# Sequence Changes in a Minibinder for a GNAT Family N-Acetyltransferase

The target is a GNAT family N-acetyltransferase, and the binder is a 92-residue minibinder. Every structure and outcome described here comes from computation, not from laboratory measurement.

Target sequence: MNIQLKVVTRENWEDALKLQVKDNQTKFVPSVAVSLAKVYIKPDGDAVEYQPFAIYNGDLMVGFVMHAVVKETTDMYWINGFIIDQKQQGNGYGKAALQESIYLIKNTFKACKEIRLTVHKDNISAKKLYESYGFQPLGHDYDGEEVYRLFV

Starting design, the first reference: GITEKERKELEEFGEDRAKDYGMSLEDALKDVIKGFKLEQKLNKFVTEALEKLKKEGNKEKSYDEFLKLFEKYVKSLSPDEQKALFDYRGNN

Predicted starting complex, target first:
Amino acid sequence: MNIQLKVVTRENWEDALKLQVKDNQTKFVPSVAVSLAKVYIKPDGDAVEYQPFAIYNGDLMVGFVMHAVVKETTDMYWINGFIIDQKQQGNGYGKAALQESIYLIKNTFKACKEIRLTVHKDNISAKKLYESYGFQPLGHDYDGEEVYRLFV
Amino acid sequence: GITEKERKELEEFGEDRAKDYGMSLEDALKDVIKGFKLEQKLNKFVTEALEKLKKEGNKEKSYDEFLKLFEKYVKSLSPDEQKALFDYRGNN
Repeated sequence: MNIQLKVVTRENWEDALKLQVKDNQTKFVPSVAVSLAKVYIKPDGDAVEYQPFAIYNGDLMVGFVMHAVVKETTDMYWINGFIIDQKQQGNGYGKAALQESIYLIKNTFKACKEIRLTVHKDNISAKKLYESYGFQPLGHDYDGEEVYRLFV
Repeated sequence: GITEKERKELEEFGEDRAKDYGMSLEDALKDVIKGFKLEQKLNKFVTEALEKLKKEGNKEKSYDEFLKLFEKYVKSLSPDEQKALFDYRGNN
């Protein structure tokens, strides 16, 4: 297993847009198209930078993740839009990709002291994954999404 | 159309939003249905754009053209539509 995050480019954009979660998971995550729209709209303000990544195992695209960050803060570093394609689930790729996202954020942004994400209250498998990495709930939720953080 | 599964999920989102923001269930449901429909329209736009560009056969031009069409489409949404689209599934 050789999990890498690669920027979405002209070479992989079409494949990224075709990624789909399982039918019973669609309520938990936005489509890749919605995540990519954030790059242009910046719904959380001009200070937030959105950087989309395709997740690869070797030469095979297996998923998508986006980082939403505000440089020079200690706590405004979000893992966003994280999916593993339905055909690629159950192989440990989610765990490895989460680790790669954490490493990339920490190595890129020296001021970062914590990384955050939200997870749908009913997405038990994702909660278990995040908790296994030491993510802990902050104790509040918005629209059925629970906020989790990891100290780094 | 909206499937029965989708209807149930939209009702659950509306209940959560109404509780979290102190608003009526009717207003919350309008917001989440609007977001759902906007996501469906965006996904349809992407599908149709990819199909159209497939017929043109020039990979380099197709990528540039898709990015122009995509940016134009998403920026044409009103501030209220942008909010509905991005609030529908949170920040996951």

## 1. Positions 17, 20 and 85

What happens to the starting design with p.Arg17Glu + p.Asp20His in helix 1 and p.Leu85Phe in helix 4?

Prediction: This variant is strongly disfavored by the calculation. In the reference, binder Arg17 forms a salt bridge with target Asp143, Asp20 hydrogen-bonds to the backbone of that same residue, and Leu85 only grazes target Val34. The variant has no reliable modelled pose, so its new contacts are unknown. Swapping Arg17 for an acid probably sets two negative charges against each other, though the three mutations cannot be separated. The reference is unchanged.

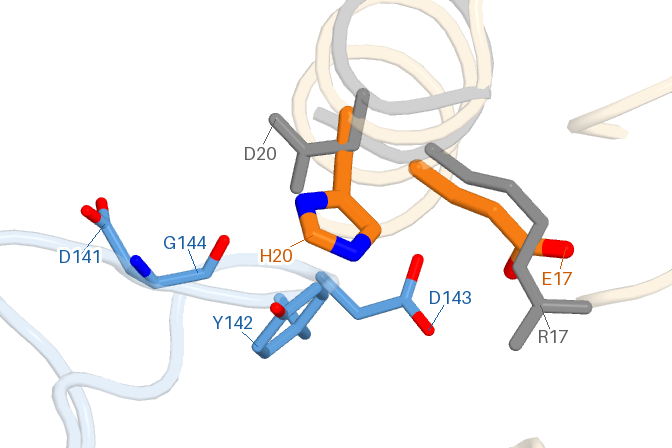
Close-up of p.Arg17Glu and p.Asp20His laid onto the earlier pose, with target Asp141, Tyr142, Asp143 and Gly144; old side chains are gray, new ones orange and target residues blue. These views use one predicted model apiece and draw its polar contacts as dashes; the text goes by what most predictions agree on, which may be fewer bonds.

## 2. Positions 42 and 85

Can methionine replace leucine in p.Leu42Met (helix 2) + p.Leu85Met (helix 4)?

Prediction: The variant ranks worse than the reference. Met42 keeps Leu42's packing on target Ala33 and Val34 and adds Ala37, while residue 85 still makes only slight contact with Val34. The mutated positions therefore do not explain the result. Elsewhere, binder Arg17 loses its salt bridge with target Asp143, which may outweigh a new hydrogen bond from Tyr21 to that residue. Both leucines stay.

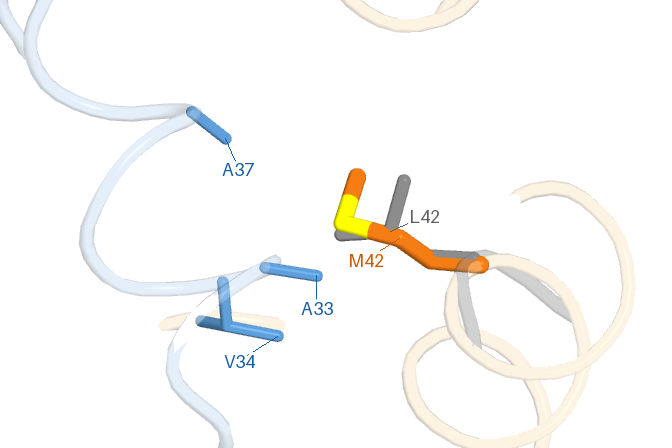
Close-up of p.Leu42Met with target Ala33, Val34 and Ala37.

## 3. Positions 74 and 82

How does the interface respond to p.Val74Arg in helix 3 + p.Gln82Tyr in helix 4?

Prediction: Affinity is expected to fall sharply. Val74 packs on target Ala37, Tyr40 and Ile41; Arg74 keeps the last two but loses Ala37. Tyr82 stays against Ile41, just as Gln82 did. Further away, binder Glu39 loses its hydrogen bond to the backbone of target Ser31. A likely factor is the charge that arginine brings to a largely nonpolar patch, but the variant does not isolate it. The reference stands.

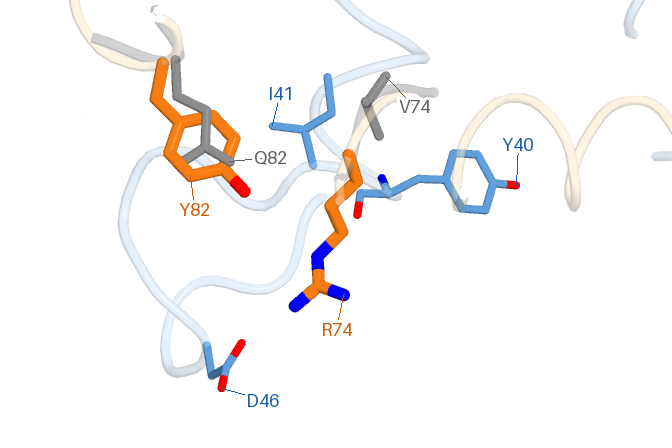
Close-up of p.Val74Arg and p.Gln82Tyr, with the old binder laid onto the new pose, and target Tyr40, Ile41 and Asp46.

## 4. Positions 70, 74 and 92

What if two nonpolar residues of helix 3 and one in the C-terminal loop change together, as p.Phe70Met + p.Val74Leu + p.Asn92Thr?

Prediction: The calculation disfavors this variant. Phe70 packs on target Leu36, Ala37 and Tyr40, whereas Met70 holds no lasting contact. Leu74 still covers Ala37 and Ile41 but gives up Tyr40. Thr92 loses Asn92's packing on Val29 and its backbone hydrogen bond to Thr118. The missing aromatic surface at position 70 is a plausible cause, although any of the three mutations could contribute. None is kept.

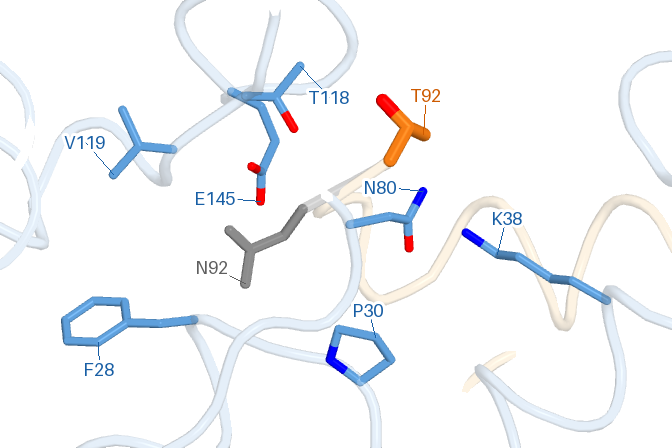
Close-up of p.Asn92Thr with target Phe28, Pro30, Lys38, Asn80, Thr118, Val119 and Glu145.

## 5. Positions 20 and 50

Do p.Asp20Ser in helix 1 + p.Leu50Met in helix 2 help or hurt?

Prediction: The variant ranks better, and both mutations enter the new reference. Ser20 keeps the hydrogen bond to the backbone of target Asp143 and also packs on that residue. Met50 retains contact with Trp13 and Glu14 while reaching Leu17 and Lys18. Serine probably helps by removing a negative charge that sat close to Asp143, and methionine by offering a longer nonpolar chain; their shares are not resolved.

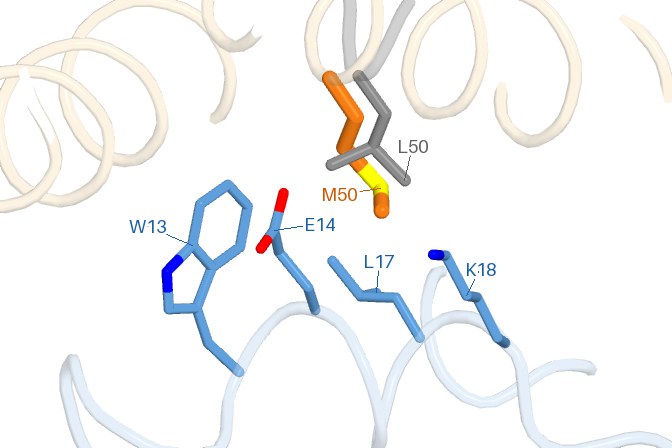
Close-up of p.Leu50Met with target Trp13, Glu14, Leu17 and Lys18.

## 6. Positions 13, 42 and 67

Can a larger residue at one site accompany smaller ones at two others, in p.Phe13Thr + p.Leu42Ala + p.Leu67Phe?

Prediction: This combination is expected to reduce affinity greatly. Phe13 in helix 1 loses its packing on target Lys27 when it becomes threonine, and Ala42 in helix 2 no longer reaches Ala33 or Val34. Phe67 in helix 3 does gain Trp13, Leu36 and Tyr40, where Leu67 made only slight contact with Tyr40, but neighboring Phe70 loses Tyr40. The gain seems too small to repay the lost nonpolar surface. The reference remains as it was.

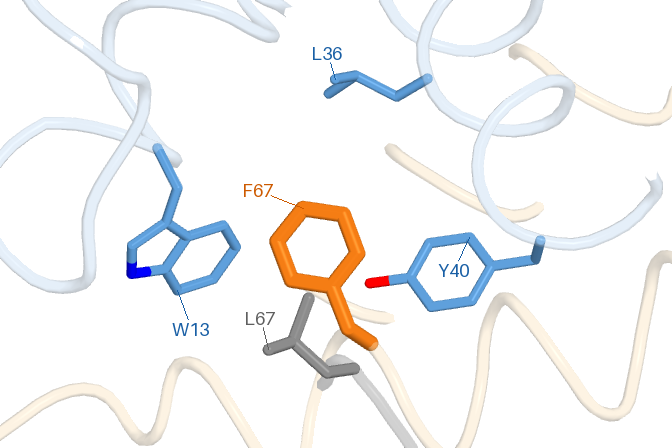
Close-up of p.Leu67Phe with target Trp13, Leu36 and Tyr40.

## 7. Positions 17, 42 and 90

What is the effect of p.Arg17Tyr (helix 1) + p.Leu42Phe (helix 2) + p.Gly90Lys (C-terminal loop)?

Prediction: The variant ranks much worse. Arg17 makes both a salt bridge and a backbone hydrogen bond to target Asp143, and Tyr17 makes no lasting contact. Phe42 packs on Ala33 and Val34 as Leu42 did. Lys90 gains packing on Asp143 and Glu145, two acids that glycine merely brushed. That new lysine apparently does not make up for the missing arginine, though the mutations are not tested separately. All three are dropped.

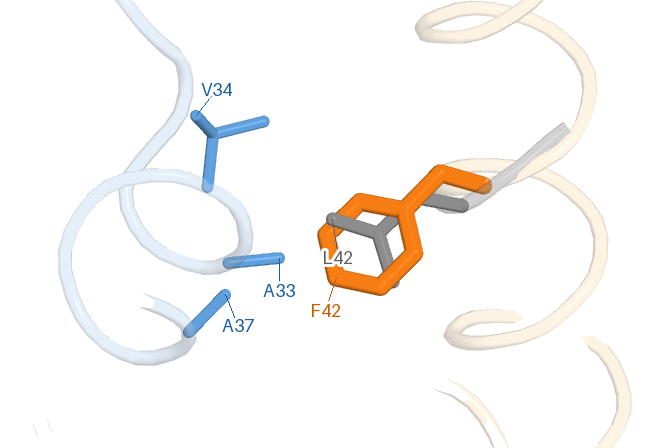
Close-up of p.Leu42Phe with target Ala33, Val34 and Ala37.

## 8. Positions 17 and 60

Could a neutral polar residue serve at position 17, tested as p.Arg17Asn in helix 1 + p.Glu60Trp in helix 3?

Prediction: The calculation disfavors the pair. Asn17 keeps neither the salt bridge nor the backbone hydrogen bond to target Asp143. Trp60 only skims Arg10, on which Glu60 packs. Both mutations remove a charge that lies near an opposite charge on the target, which is the simplest explanation, but their effects cannot be divided. Arg17 and Glu60 remain in the reference.

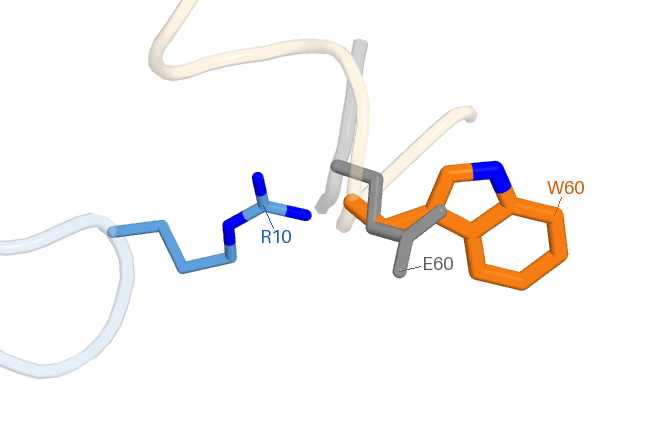
Close-up of p.Glu60Trp with target Arg10.

## 9. Positions 13 and 70

Are charged side chains tolerated in place of two phenylalanines, in p.Phe13Arg (helix 1) + p.Phe70Glu (helix 3)?

Prediction: Affinity is expected to drop heavily. Phe13 packs on target Lys27, and Phe70 packs on Leu36, Ala37 and Tyr40. The model finds no dependable pose for the variant, so replacement contacts cannot be described. Arginine would bring a like charge toward Lys27, and glutamate would bring charge to a mostly nonpolar site; either could be at fault. Both phenylalanines are retained.

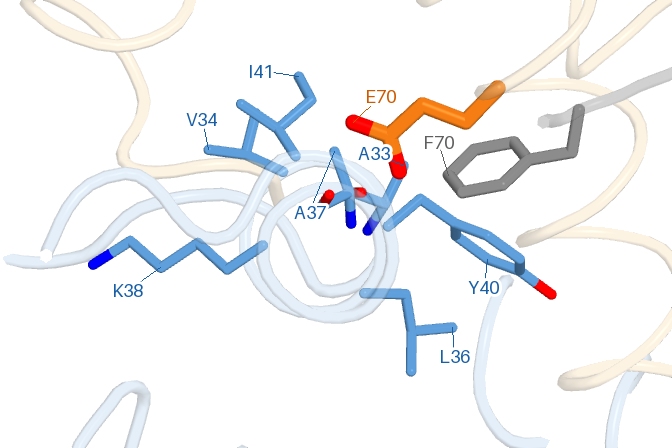
Close-up of p.Phe70Glu laid onto the earlier pose, with target Ala33, Val34, Leu36, Ala37, Lys38, Tyr40 and Ile41.

## 10. Positions 74 and 89

How does the reference compare with a variant carrying p.Val74Ile in helix 3 + p.Arg89His in the C-terminal loop?

Prediction: The two rank about equally, so the reference is kept. Ile74 packs on target Ala37 and Ile41 exactly as Val74 does. His89 preserves the hydrogen bond to the backbone of Val29 but loses the one to Thr26, while adding packing on Lys27 and Pro30. The similar size and polarity of valine and isoleucine fit the neutral result, as does the partial replacement of arginine's contacts by histidine.

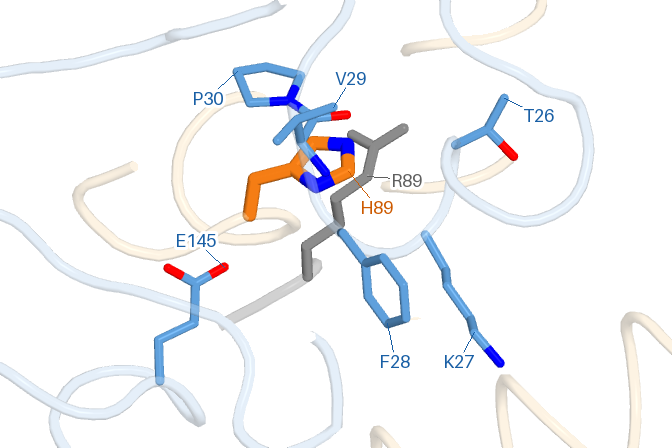
Close-up of p.Arg89His with target Thr26, Lys27, Phe28, Val29, Pro30 and Glu145.

## 11. Positions 9, 43 and 63

What do p.Glu9Lys in helix 1, p.Asn43Ile in helix 2 and p.Tyr63Val in helix 3 do in combination (p.Glu9Lys + p.Asn43Ile + p.Tyr63Val)?

Prediction: They are strongly disfavored. Glu9 packs on target Lys27, but Lys9 only brushes Thr26. Ile43 cannot replace Asn43's hydrogen bond to Ser31, since its side chain is nonpolar. Val63 keeps Arg10 and loses Thr9 and Trp13, which Tyr63 also covers. Contacts shrink at all three positions, and the smaller, less polar or wrongly charged replacements offer a reasonable but unseparated explanation. The reference does not change.

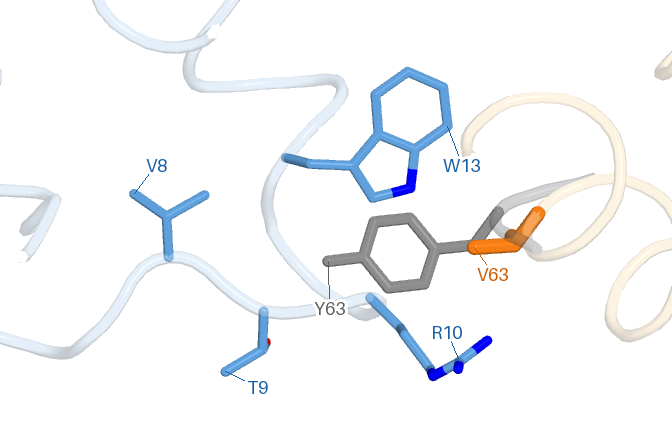
Close-up of p.Tyr63Val with target Val8, Thr9, Arg10 and Trp13.

## 12. Positions 20, 21 and 91

Does restoring aspartate at position 20 matter when its neighbors also change, as p.Ser20Asp + p.Tyr21Arg in helix 1 + p.Asn91Ile in the C-terminal loop?

Prediction: The outcome is essentially neutral, and the reference stays. Asp20 hydrogen-bonds to the backbone of target Asp143 and Gly144 but lies near the like charge of Asp141. Arg21 exchanges Tyr21's packing on Tyr142 for a salt bridge with Asp143. Ile91 packs on Thr118 and Tyr142, improving on Asn91's faint contacts. Gains at positions 21 and 91 may be offset by the returning negative charge.

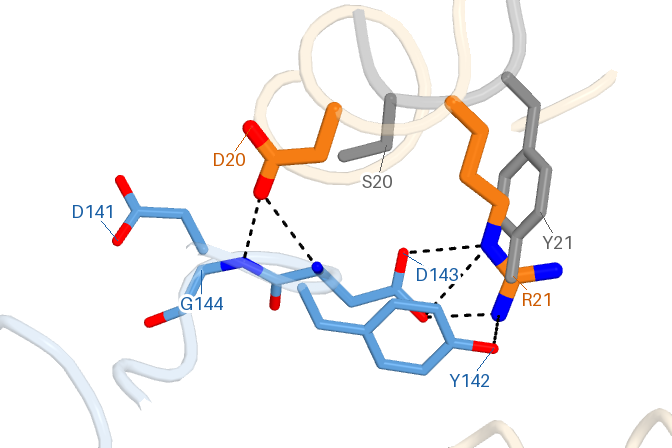
Close-up of p.Ser20Asp and p.Tyr21Arg with target Asp141, Tyr142, Asp143 and Gly144.

## 13. Positions 16, 70 and 90

What follows from p.Asp16Arg in helix 1 + p.Phe70Ser in helix 3 + p.Gly90Asp in the C-terminal loop?

Prediction: The variant ranks much worse and is not carried forward. Asp16 forms a salt bridge with target Lys121 and packs on Gly144; Phe70 packs on Leu36, Ala37 and Tyr40; Gly90 barely meets Asp143 and Glu145. No trustworthy pose emerges for the variant. Arg16 would face a like charge, Asp90 would approach two acids, and Ser70 is too small to cover the same surface, so blame cannot be assigned to one mutation.

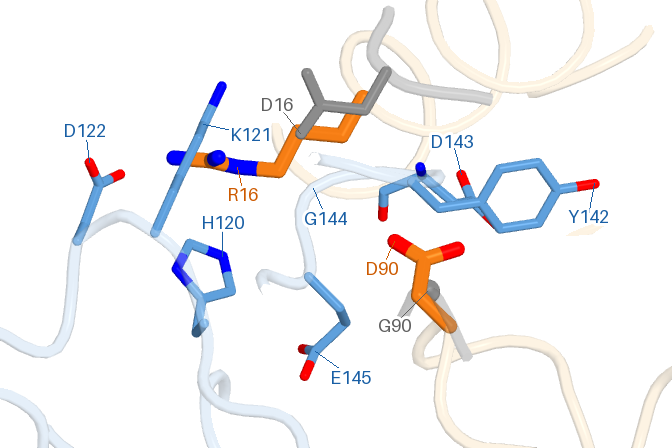
Close-up of p.Asp16Arg and p.Gly90Asp laid onto the earlier pose, with target His120, Lys121, Asp122, Tyr142, Asp143, Gly144 and Glu145.

## 14. Positions 21, 88 and 91

How does p.Tyr21Arg in helix 1 fare alongside two aromatic residues in the C-terminal loop, p.Tyr88Trp + p.Asn91Phe?

Prediction: This variant is favored by the calculation, and all three mutations join the reference. Arg21 forms a salt bridge with target Asp143, replacing Tyr21's packing on Tyr142. Phe91 packs on Thr118, Tyr142 and Val147, and its backbone hydrogen-bonds to Asp143; Asn91 made only weak contacts. Residue 88 has no lasting target contact before or after. Opposite charge at 21 and aromatic surface at 91 probably contribute, but the combination does not prove either one's share.

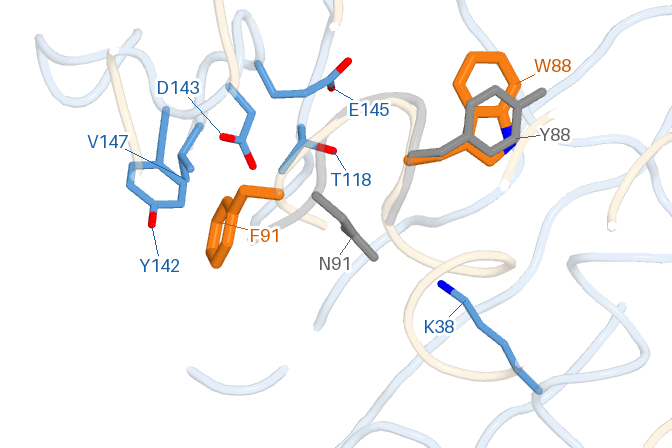
Close-up of p.Asn91Phe and p.Tyr88Trp with target Lys38, Tyr142, Thr118, Asp143, Glu145 and Val147.

## 15. Positions 60 and 66

Within helix 3, what is the consequence of p.Glu60Arg + p.Phe66Val?

Prediction: Affinity is expected to decline markedly. Glu60 touches target Arg10 lightly, and Arg60 has no lasting contact. Val66 still packs on Trp13 but loses Leu17, which Phe66 also covers. The smaller side chain at 66 is a likely contributor, and two arginines near each other would not help. The variant does not tell these effects apart, and the reference is unaltered.

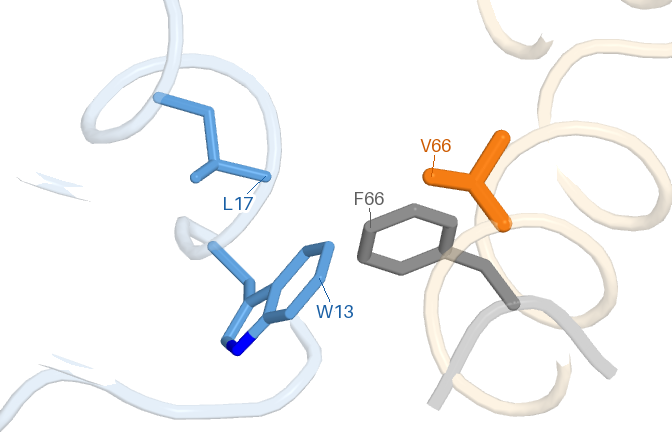
Close-up of p.Phe66Val with target Trp13 and Leu17.

## 16. Positions 16, 54 and 67

Can the reference do without two charged contacts, in p.Asp16Gly (helix 1) + p.Lys54Glu (helix 2) + p.Leu67Thr (helix 3)?

Prediction: The variant ranks about the same, and the reference is retained. Gly16 loses the salt bridge with target Lys121 and most of the nearby packing. Glu54 replaces a salt bridge with Glu14 by a like-charge approach. Thr67 touches Tyr40 as lightly as Leu67 did. These losses would suggest a poorer result, so the contacts do not explain the neutral outcome.

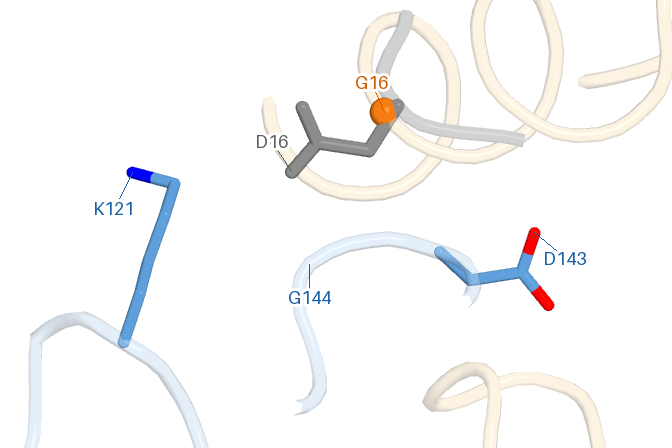
Close-up of p.Asp16Gly with target Lys121, Asp143 and Gly144.

## The overall best design

The best-ranked design is the variant from trial 14. Relative to the start it carries p.Asp20Ser + p.Tyr21Arg + p.Leu50Met + p.Tyr88Trp + p.Asn91Phe, and it ranks far better by prediction.

Final sequence: GITEKERKELEEFGEDRAKSRGMSLEDALKDVIKGFKLEQKLNKFVTEAMEKLKKEGNKEKSYDEFLKLFEKYVKSLSPDEQKALFDWRGFN

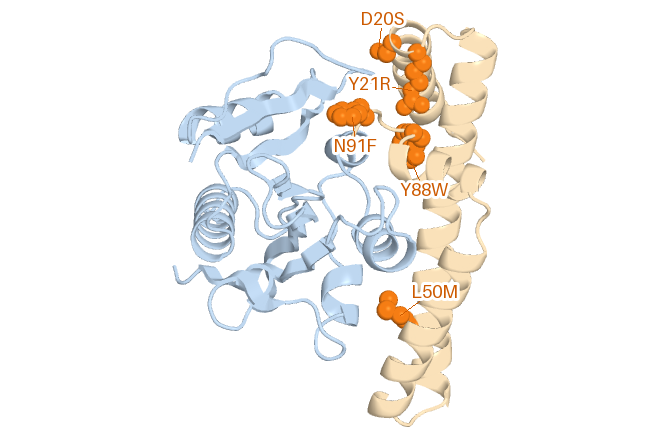
The whole final complex, with the target pale blue, the binder pale orange and the side chains that differ from the start shown as orange spheres.

## What does this target want from a binder?

The predictions favor a broad nonpolar face bordered by well-placed charges. Binder Phe66, Phe70 and Val74 cover target Trp13, Leu17, Leu36, Ala37, Tyr40 and Ile41. Large aromatic residues look best at 66 and 70, while 74 accepts isoleucine but fares poorly in the variants with arginine or leucine. Phe13 also merits keeping: threonine and arginine both appear in much worse variants. Leu42 is a sensible default, as methionine, alanine and phenylalanine all accompany worse rankings, and methionine suits position 50.

Near target Asp143, the predictions favor arginine at 17 and 21, a small polar serine at 20 and phenylalanine at 91. Added acids are best avoided here, although aspartate at 20 is tolerated in one neutral combination. Arg89 can apparently become histidine. The salt bridges of Asp16 and Lys54 look less essential, since one variant loses both without a change in rank, but arginine at 16 appears only in a much worse one.

Most of these lessons remain tentative, because every variant combines mutations.